The target is a YadA-like family protein from Acinetobacter.

Target sequence: DVDFEKVTVGKVVVDKDKGIDAGNTQITHVTAGTKVTDAVNLGQLQSTVSIFGGGSTINSDGSIKNPTYNVNGGTYNNVGDALGALNQVDIDLGNRITNLQQTFNKRIDDVEDKLSAGVASALALESAPYVAGKYTYAAGSGFYNGQSALGVSLRKTADNGRWSLTGGVAAASQGEASFRIGINGVID

Starting minibinder: NSLAKAQEEMAELFDVEGEGDGDDDPKKIMKDMKSVFSAVAEKLKANPNISFEEFVELFRKEAEKLNQ

The two are predicted to dock like this:
């Protein structure tokens, strides 16, 4: 064995106290490190960059090509920006769900009110008496589930008393007016 | 609209017996009923604060004209 304190080859220096100065030259044929104090090689760095995906790689000049991530139709070139965009999509979805819930609840309440008014209208339509050869009338009111309606009806019975036609209209506390038509007959 | 179509179909059912020019013509009956409802509706617009009793009397008076 020969002990040197310092070996200099051009700009490359190996010094017992200062270690190795590669003199701005490449160190080639480095085997991939396996222990914590081993040097790493470019192949190991390439493997690390490939974990990012999105087409990230090391260019021939040693620079890193950034990944491209797609989030909701946008493109992003780093993990932080892609995660930020994804977080914003999540917030927007939460807001849209809340707005939809409020819209559905209001529409359900409106449908309940309108249908209840329709039931009140149906309850308000009273049948006019059956009198041969005459127009007869009825009036009434209906109440259902906090809704109210007024109704009127007419009947015309044939002179022979064997059939009649009826018509009725009801107006409720809300919604459109309701209408009813009917016929009646005698069975022997 | 579908209600108007239903009215026409009901009226056509009564045409099968032939048409008289008397009180038993279903098309005339339906027309006269409609005119009463329309007349009452117009008078309600003129008096929107009408009581139930006044409303019933208004309707009765308009309907009474049909038997004259």

Every structure and binding outcome here is a computed prediction, and none comes from an experiment.

What does R60W do in the binder's third helix?

Prediction: Computed binding goes down. Arginine and tryptophan both lie against the target's Y137, so the larger ring finds no new partner. The contacts leave the drop unexplained, and the starting design remains the incumbent, the one each variant is built from and compared with.

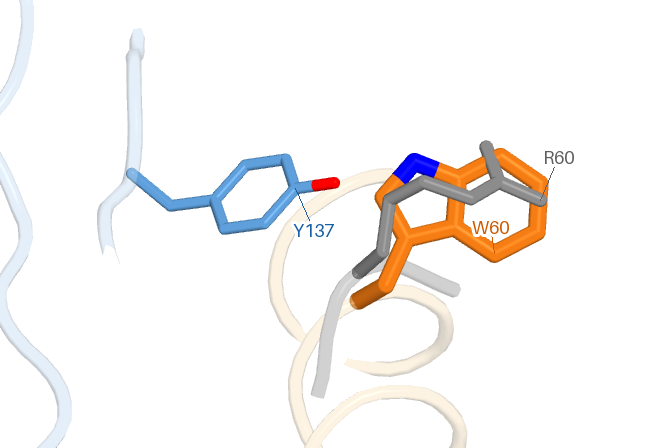
R60W beside the target's Y137, with the old side chain gray, the new one orange and target residues blue. Throughout, dashed lines are the polar contacts of just the one model drawn; the text follows the consensus of the predictions, so the two can differ.

How does M33E/F37Y fare in the second helix?

Prediction: It badly underperforms in silico, and the binder cannot be placed reliably. M33 normally rests on the target's Y135, L154, R155 and T166, while F37 covers V152, L154 and G167 through V169. Burying a charge or a hydroxyl on this largely nonpolar patch is probably costly, though either change could be responsible.

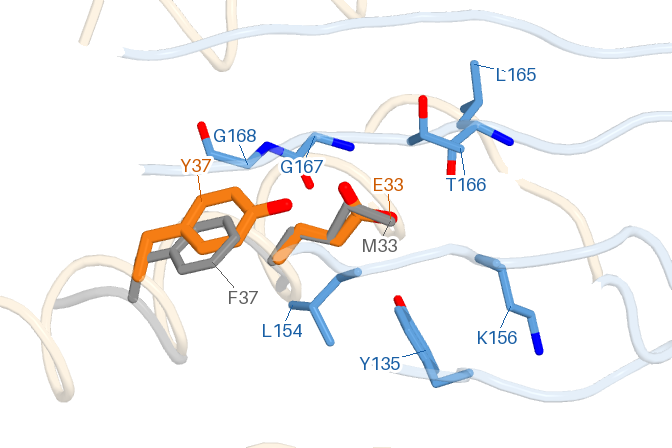
M33E/F37Y with the target's Y135, L154, K156 and L165 through G168.

What about F14V, in the first helix?

Prediction: Computed binding stays about level. Valine keeps the target's I183 and trades L165 for W163, while the binder's M30 picks up L165 and M10 reaches G182. Those neighbors may compensate for the missing ring. The incumbent stays.

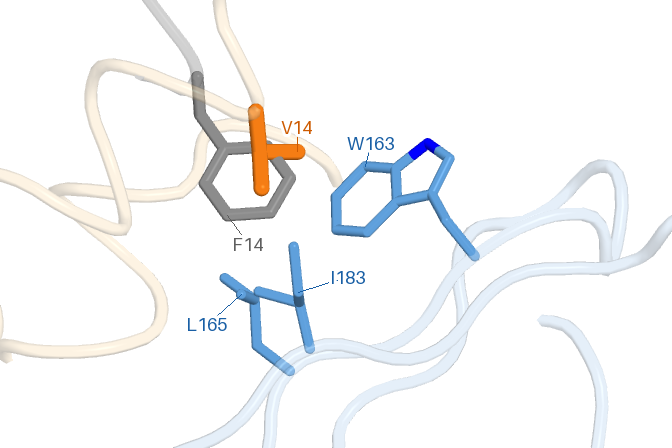
F14V near the target's W163, L165 and I183.

And F14Y, at the same position?

Prediction: This variant also performs much like the incumbent. Tyrosine holds on to the target's L165 but lets go of I183, and the binder's D23 moves away from the similarly charged D159 on the target. Position 14 seems fairly tolerant, and F14 is retained.

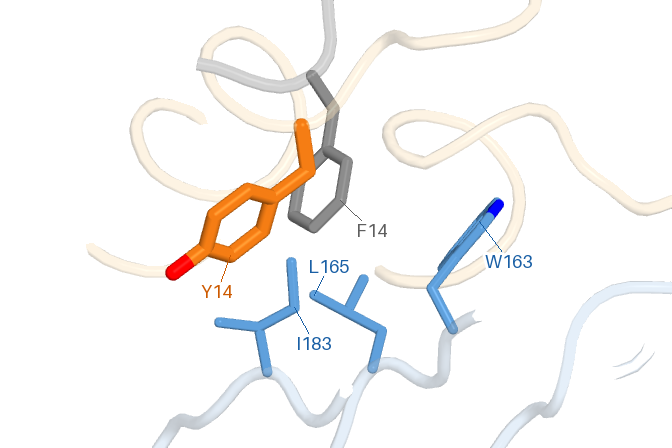
F14Y with the target's W163, L165 and I183.

What happens with M33H?

Prediction: The change is predicted to weaken binding severely, leaving no trustworthy bound arrangement. Methionine lays a flexible, nonpolar chain across the target's Y135 and L154, whereas histidine brings ring nitrogens that need hydrogen-bond partners. Together with the earlier glutamate variant, this suggests that polar groups suit position 33 poorly.

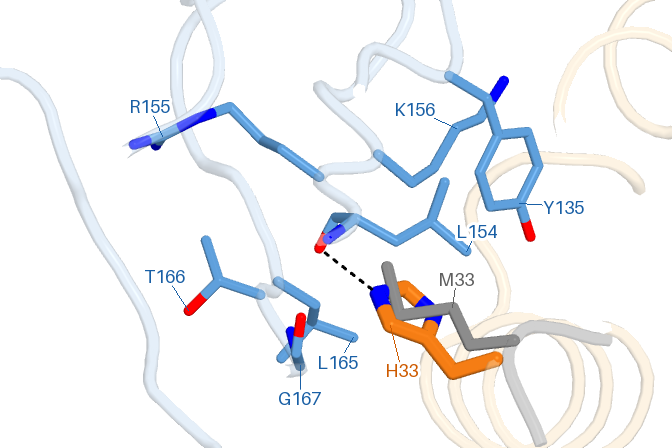
M33H among the target's Y135, L154 through K156 and L165 through G167.

How does L3I/F37V/F52W, with a change in each helix, compare?

Prediction: Computed binding falls sharply, and the binder's placement becomes uncertain. In the incumbent, L3 meets the target's F179, F52 meets G140 and L150, and F37 spreads over a patch including G167 and G168. Glycines leave room that a ring can fill and valine may not, but the three changes cannot be judged separately.

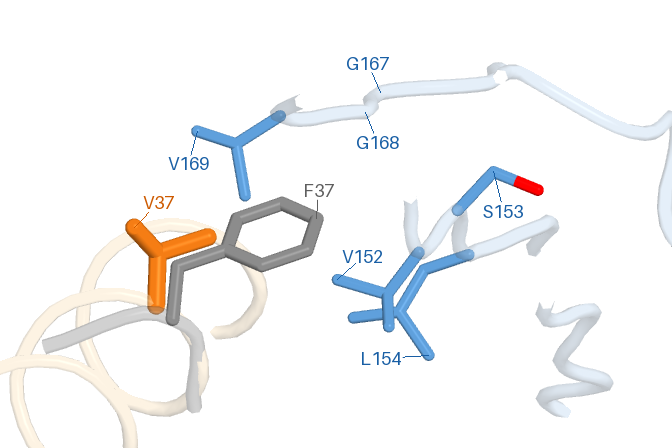
F37V facing the target's V152 through L154 and G167 through V169.

Where does M10V/D24Y/R60F land?

Prediction: It underperforms the incumbent in silico. Position 10 loses its faint touch on the target's I181, and F60 simply inherits Y137. In the binder's loop, Y24 keeps A158 and W163 and removes an acid from beside the target's D159, but gives up a hydrogen bond to that residue's backbone. The binder's I29 and F59 also lose ground while M30 gains some, so no single cause stands out.

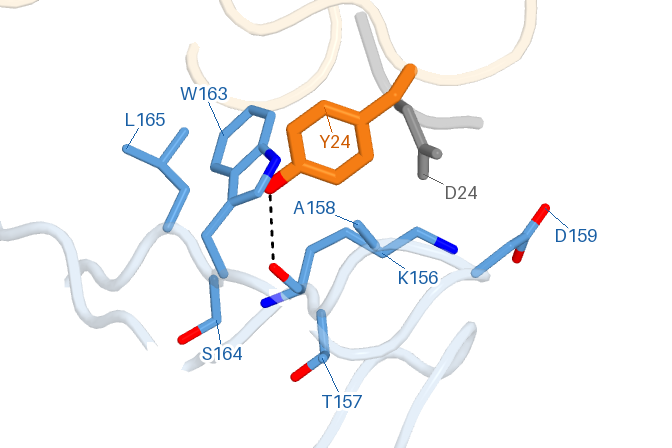
D24Y beside the target's K156 through D159 and W163 through L165.

What comes of S2F/L13K, both in the first helix?

Prediction: The pair is predicted to strengthen binding. Neither original residue engages the target consistently. Now F2 grazes the target's A172 and G175, and K13 lies along F179 and I181, plausibly using its long hydrocarbon stem while its charged tip stays in water. Either change may carry the gain, and both enter the new incumbent.

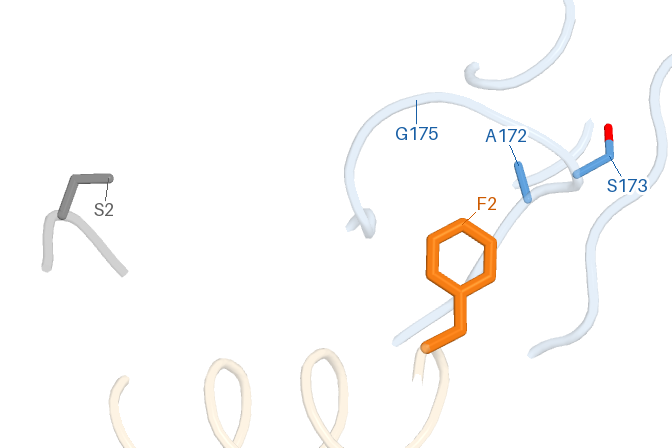
S2F near the target's A172, S173 and G175, with the old binder overlaid on the new pose.

What does M33F do on this background?

Prediction: Computed binding hardly moves. Phenylalanine keeps methionine's current target partners, Y135, L154 through K156 and L165, and adds T166 and G167, while the binder's M10 loses I181. A ring evidently fits here, so polarity is a likelier problem for histidine than ring shape. The incumbent keeps M33.

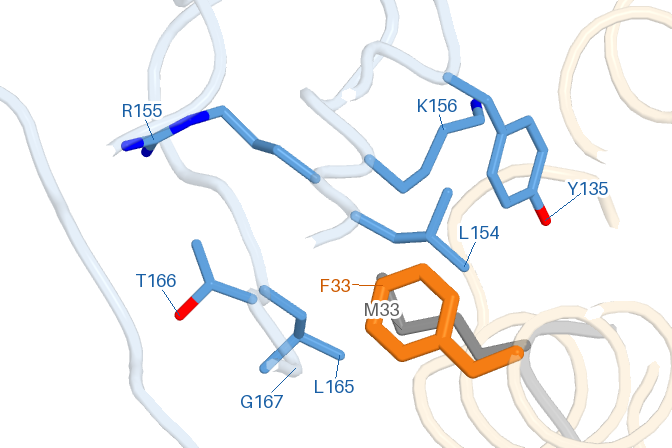
M33F with the target's Y135, L154 through K156 and L165 through G167.

How does the third helix respond to F52Y/F59L/L66I?

Prediction: The variant underperforms by a wide margin in silico, with no dependable docking position. Beforehand, F52 sits on the target's L150, L66 on Y135, and F59 bridges Y137 and V152 through L154. Shrinking that bridging ring is a plausible cause, although the other changes could contribute.

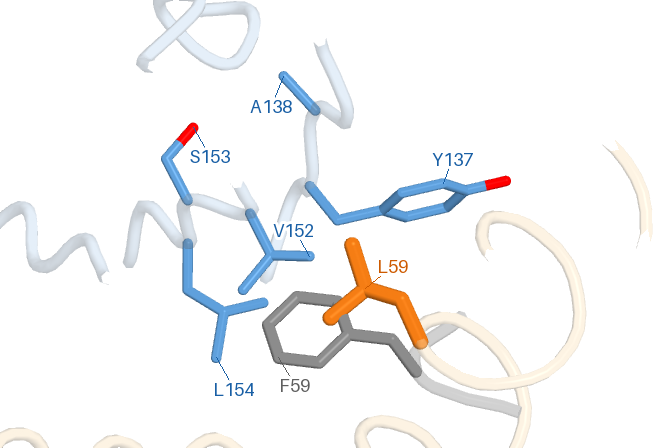
F59L opposite the target's Y137, A138 and V152 through L154.

What is the effect of Q7F in the first helix?

Prediction: Computed binding goes up. Glutamine only skims the target's V152 and V169, whereas phenylalanine settles against both. Replacing a polar amide with a nonpolar ring probably buries these valines better. The gain comes even though the binder's F59 slips off L154 and N67 off K134, and F7 joins the incumbent.

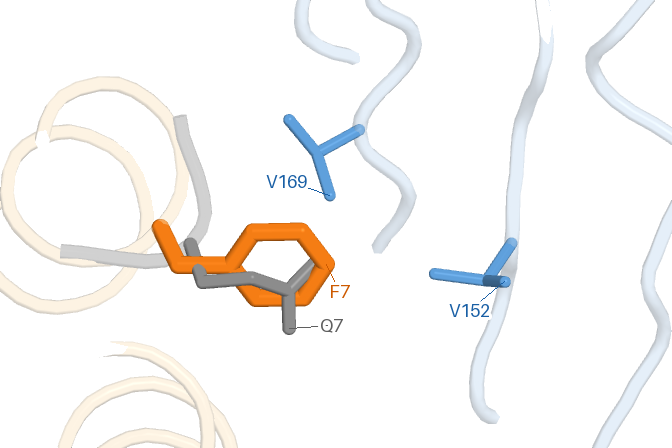
Q7F at the target's V152 and V169.

How does F7Y/F52I compare?

Prediction: These changes are predicted to weaken binding. Y7 still meets the target's V152 and V169 and I52 still meets L150, but the binder's F37 loses V169. The added hydroxyl may sit poorly by the valines, though the isoleucine could also be at fault. Neither is kept.

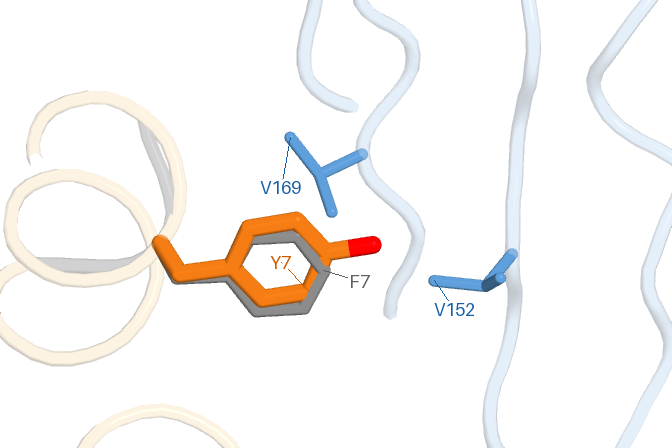
F7Y next to the target's V152 and V169.

What follows from K13F/I29F/M33F?

Prediction: Computed binding declines. F13 exchanges the target's F179 for I181, and F29 keeps K156 and W163 but loses L165, which F33 reaches as it spreads out. Smaller shifts elsewhere go both ways. Since M33F alone was neutral on an earlier incumbent, suspicion falls on the other changes, or on crowding between rings at 29 and 33.

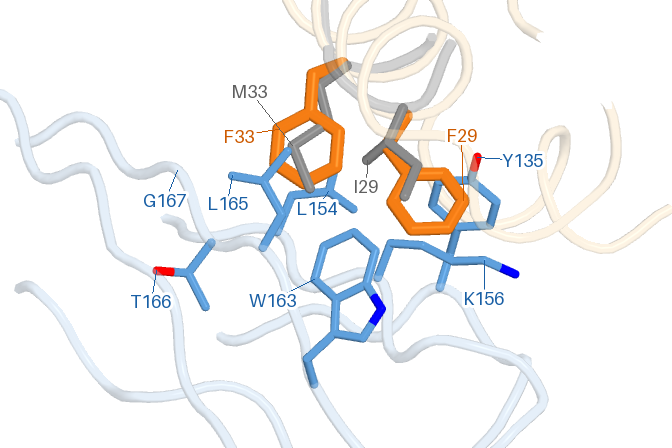
I29F/M33F with the target's Y135, L154, K156, W163 and L165 through G167.

And how does M33F/F52E/A63V fare?

Prediction: It outperforms the incumbent in silico and replaces it. A63 only brushes the target's Y135 and L154, while V63 nestles against Y135 through Y137 and L154. F33 extends to K156, L165 and T166, and E52 stays on L150, although the binder's F2 loses A171 and F14 loses G167. Valine filling a gap is an attractive explanation, but neither A63V nor F52E is tested alone.

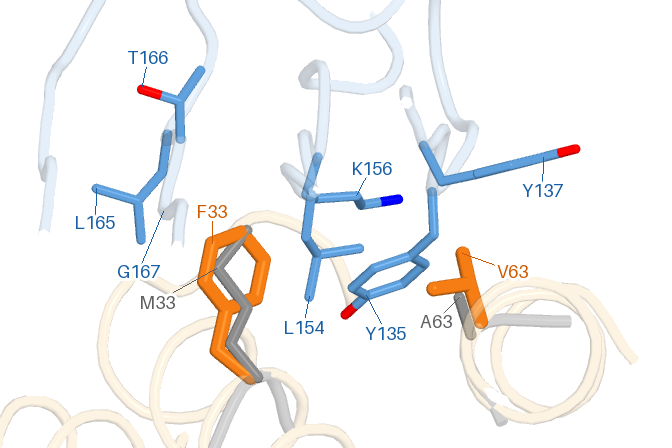
M33F/A63V with the target's Y135, Y137, L154, K156 and L165 through G167.

What does L3M do near the binder's N-terminus?

Prediction: It makes no clear difference to computed binding. Methionine sits more firmly on the target's A171 than leucine does, and the binder's F2 regains that residue too. An alanine may offer too little surface to matter, and L3 stays.

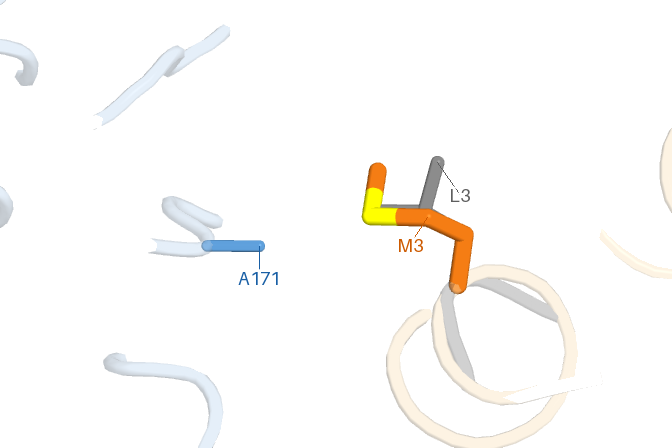
L3M beside the target's A171.

What about D24E/F55I?

Prediction: In silico, the variant is about even with the incumbent, which stays. E24 preserves the hydrogen bond to the backbone of the target's D159, remains near its negative charge and adds W163, while the binder's D23 moves away from D159. I55 keeps L150 but loses V152. Gains and losses may cancel, or each may be small.

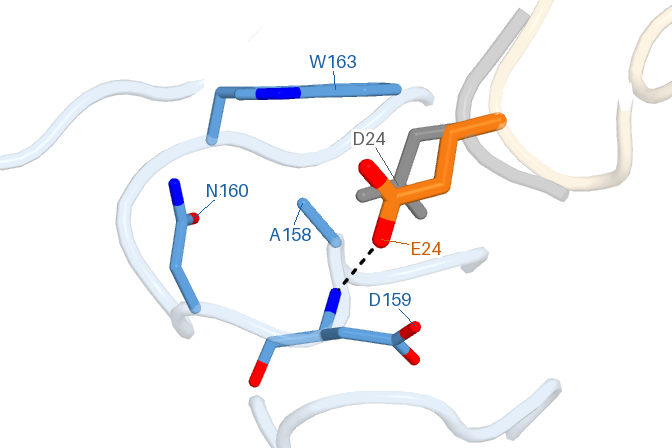
D24E near the target's A158, D159, N160 and W163.

How does F37N/E52I turn out?

Prediction: Computed binding goes down, so neither change is adopted. F37 covers the target's L154 and V169, whereas the smaller, polar asparagine only just reaches V169. Position 52 meets L150 either way. The lost nonpolar cover at 37 is the more visible explanation, though it is not isolated.

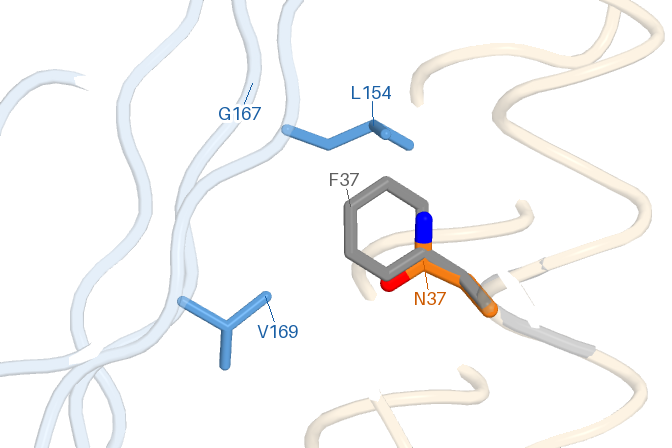
F37N with the target's L154, G167 and V169.

What is the result of E9Q/L66F?

Prediction: Predicted binding is essentially unchanged, and the incumbent holds. Q9 lies against the target's F179 as glutamate does, and F66 takes leucine's place on Y135. With the same partners before and after, neither the charge at 9 nor a ring at 66 appears decisive.

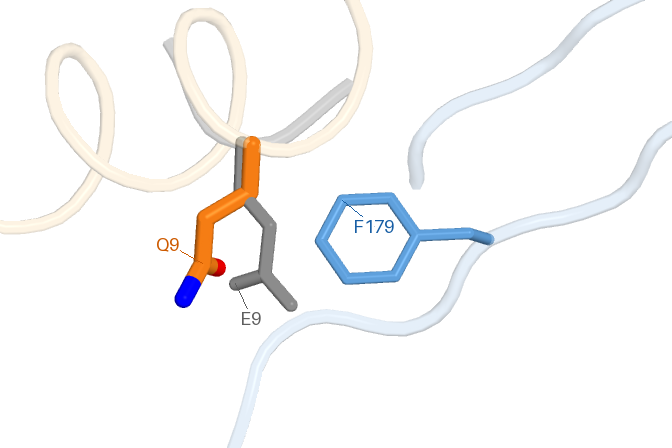
E9Q beside the target's F179.

The best design overall carries S2F/Q7F/L13K/M33F/F52E/A63V. It far outperforms the starting design in silico, and its interface is modelled with confidence.

Final minibinder: NFLAKAFEEMAEKFDVEGEGDGDDDPKKIMKDFKSVFSAVAEKLKANPNISEEEFVELFRKEVEKLNQ

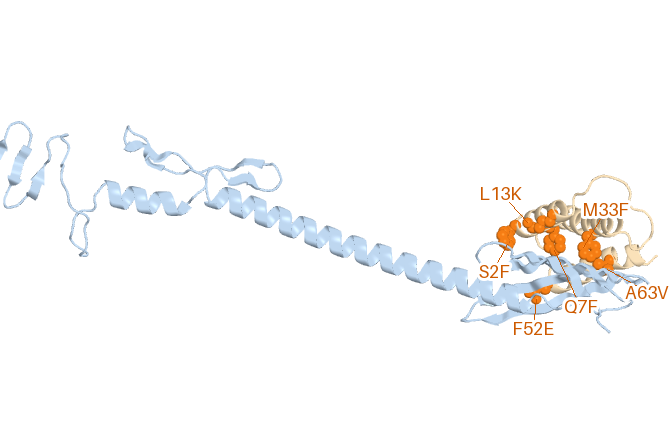
The final complex, with the target pale blue, the binder pale orange and side chains that differ from the start as orange spheres.

The predictions favor a binder that covers the target's strands with close-fitting nonpolar side chains. At the center, binder position 33 suits methionine or phenylalanine against the target's Y135 and L154. Phenylalanines at 37 and 59 cover L154 and V169, and Y137 and V152, respectively, and every variant replacing either one underperforms, though always alongside other changes. Phenylalanine at 7, over V152 and V169, is the one gain traced to a single change. Valine at 63 fits between the target's Y135, Y137 and L154 as part of a favored combination.

Around that core, the predictions support keeping the binder's M10 and K13 along the target's F179 and I181, F2 by E176 and A177, and I29 against W163 and L165. Modelled hydrogen bonds from D24 to the D159 backbone, and from D32 and N67 to Y135, add polar anchors. Positions 3, 9, 14 and 66 tolerate the alternatives seen in the neutral variants, and 52 can carry a glutamate beside L150.

The computed results argue against polar side chains at binder position 33, smaller or more polar ones at 37, and shrinking 59. They also give no support to aromatic rings at 13, 29 or 60. Added bulk seems to pay where it covers nonpolar target surface that the binder previously only skimmed.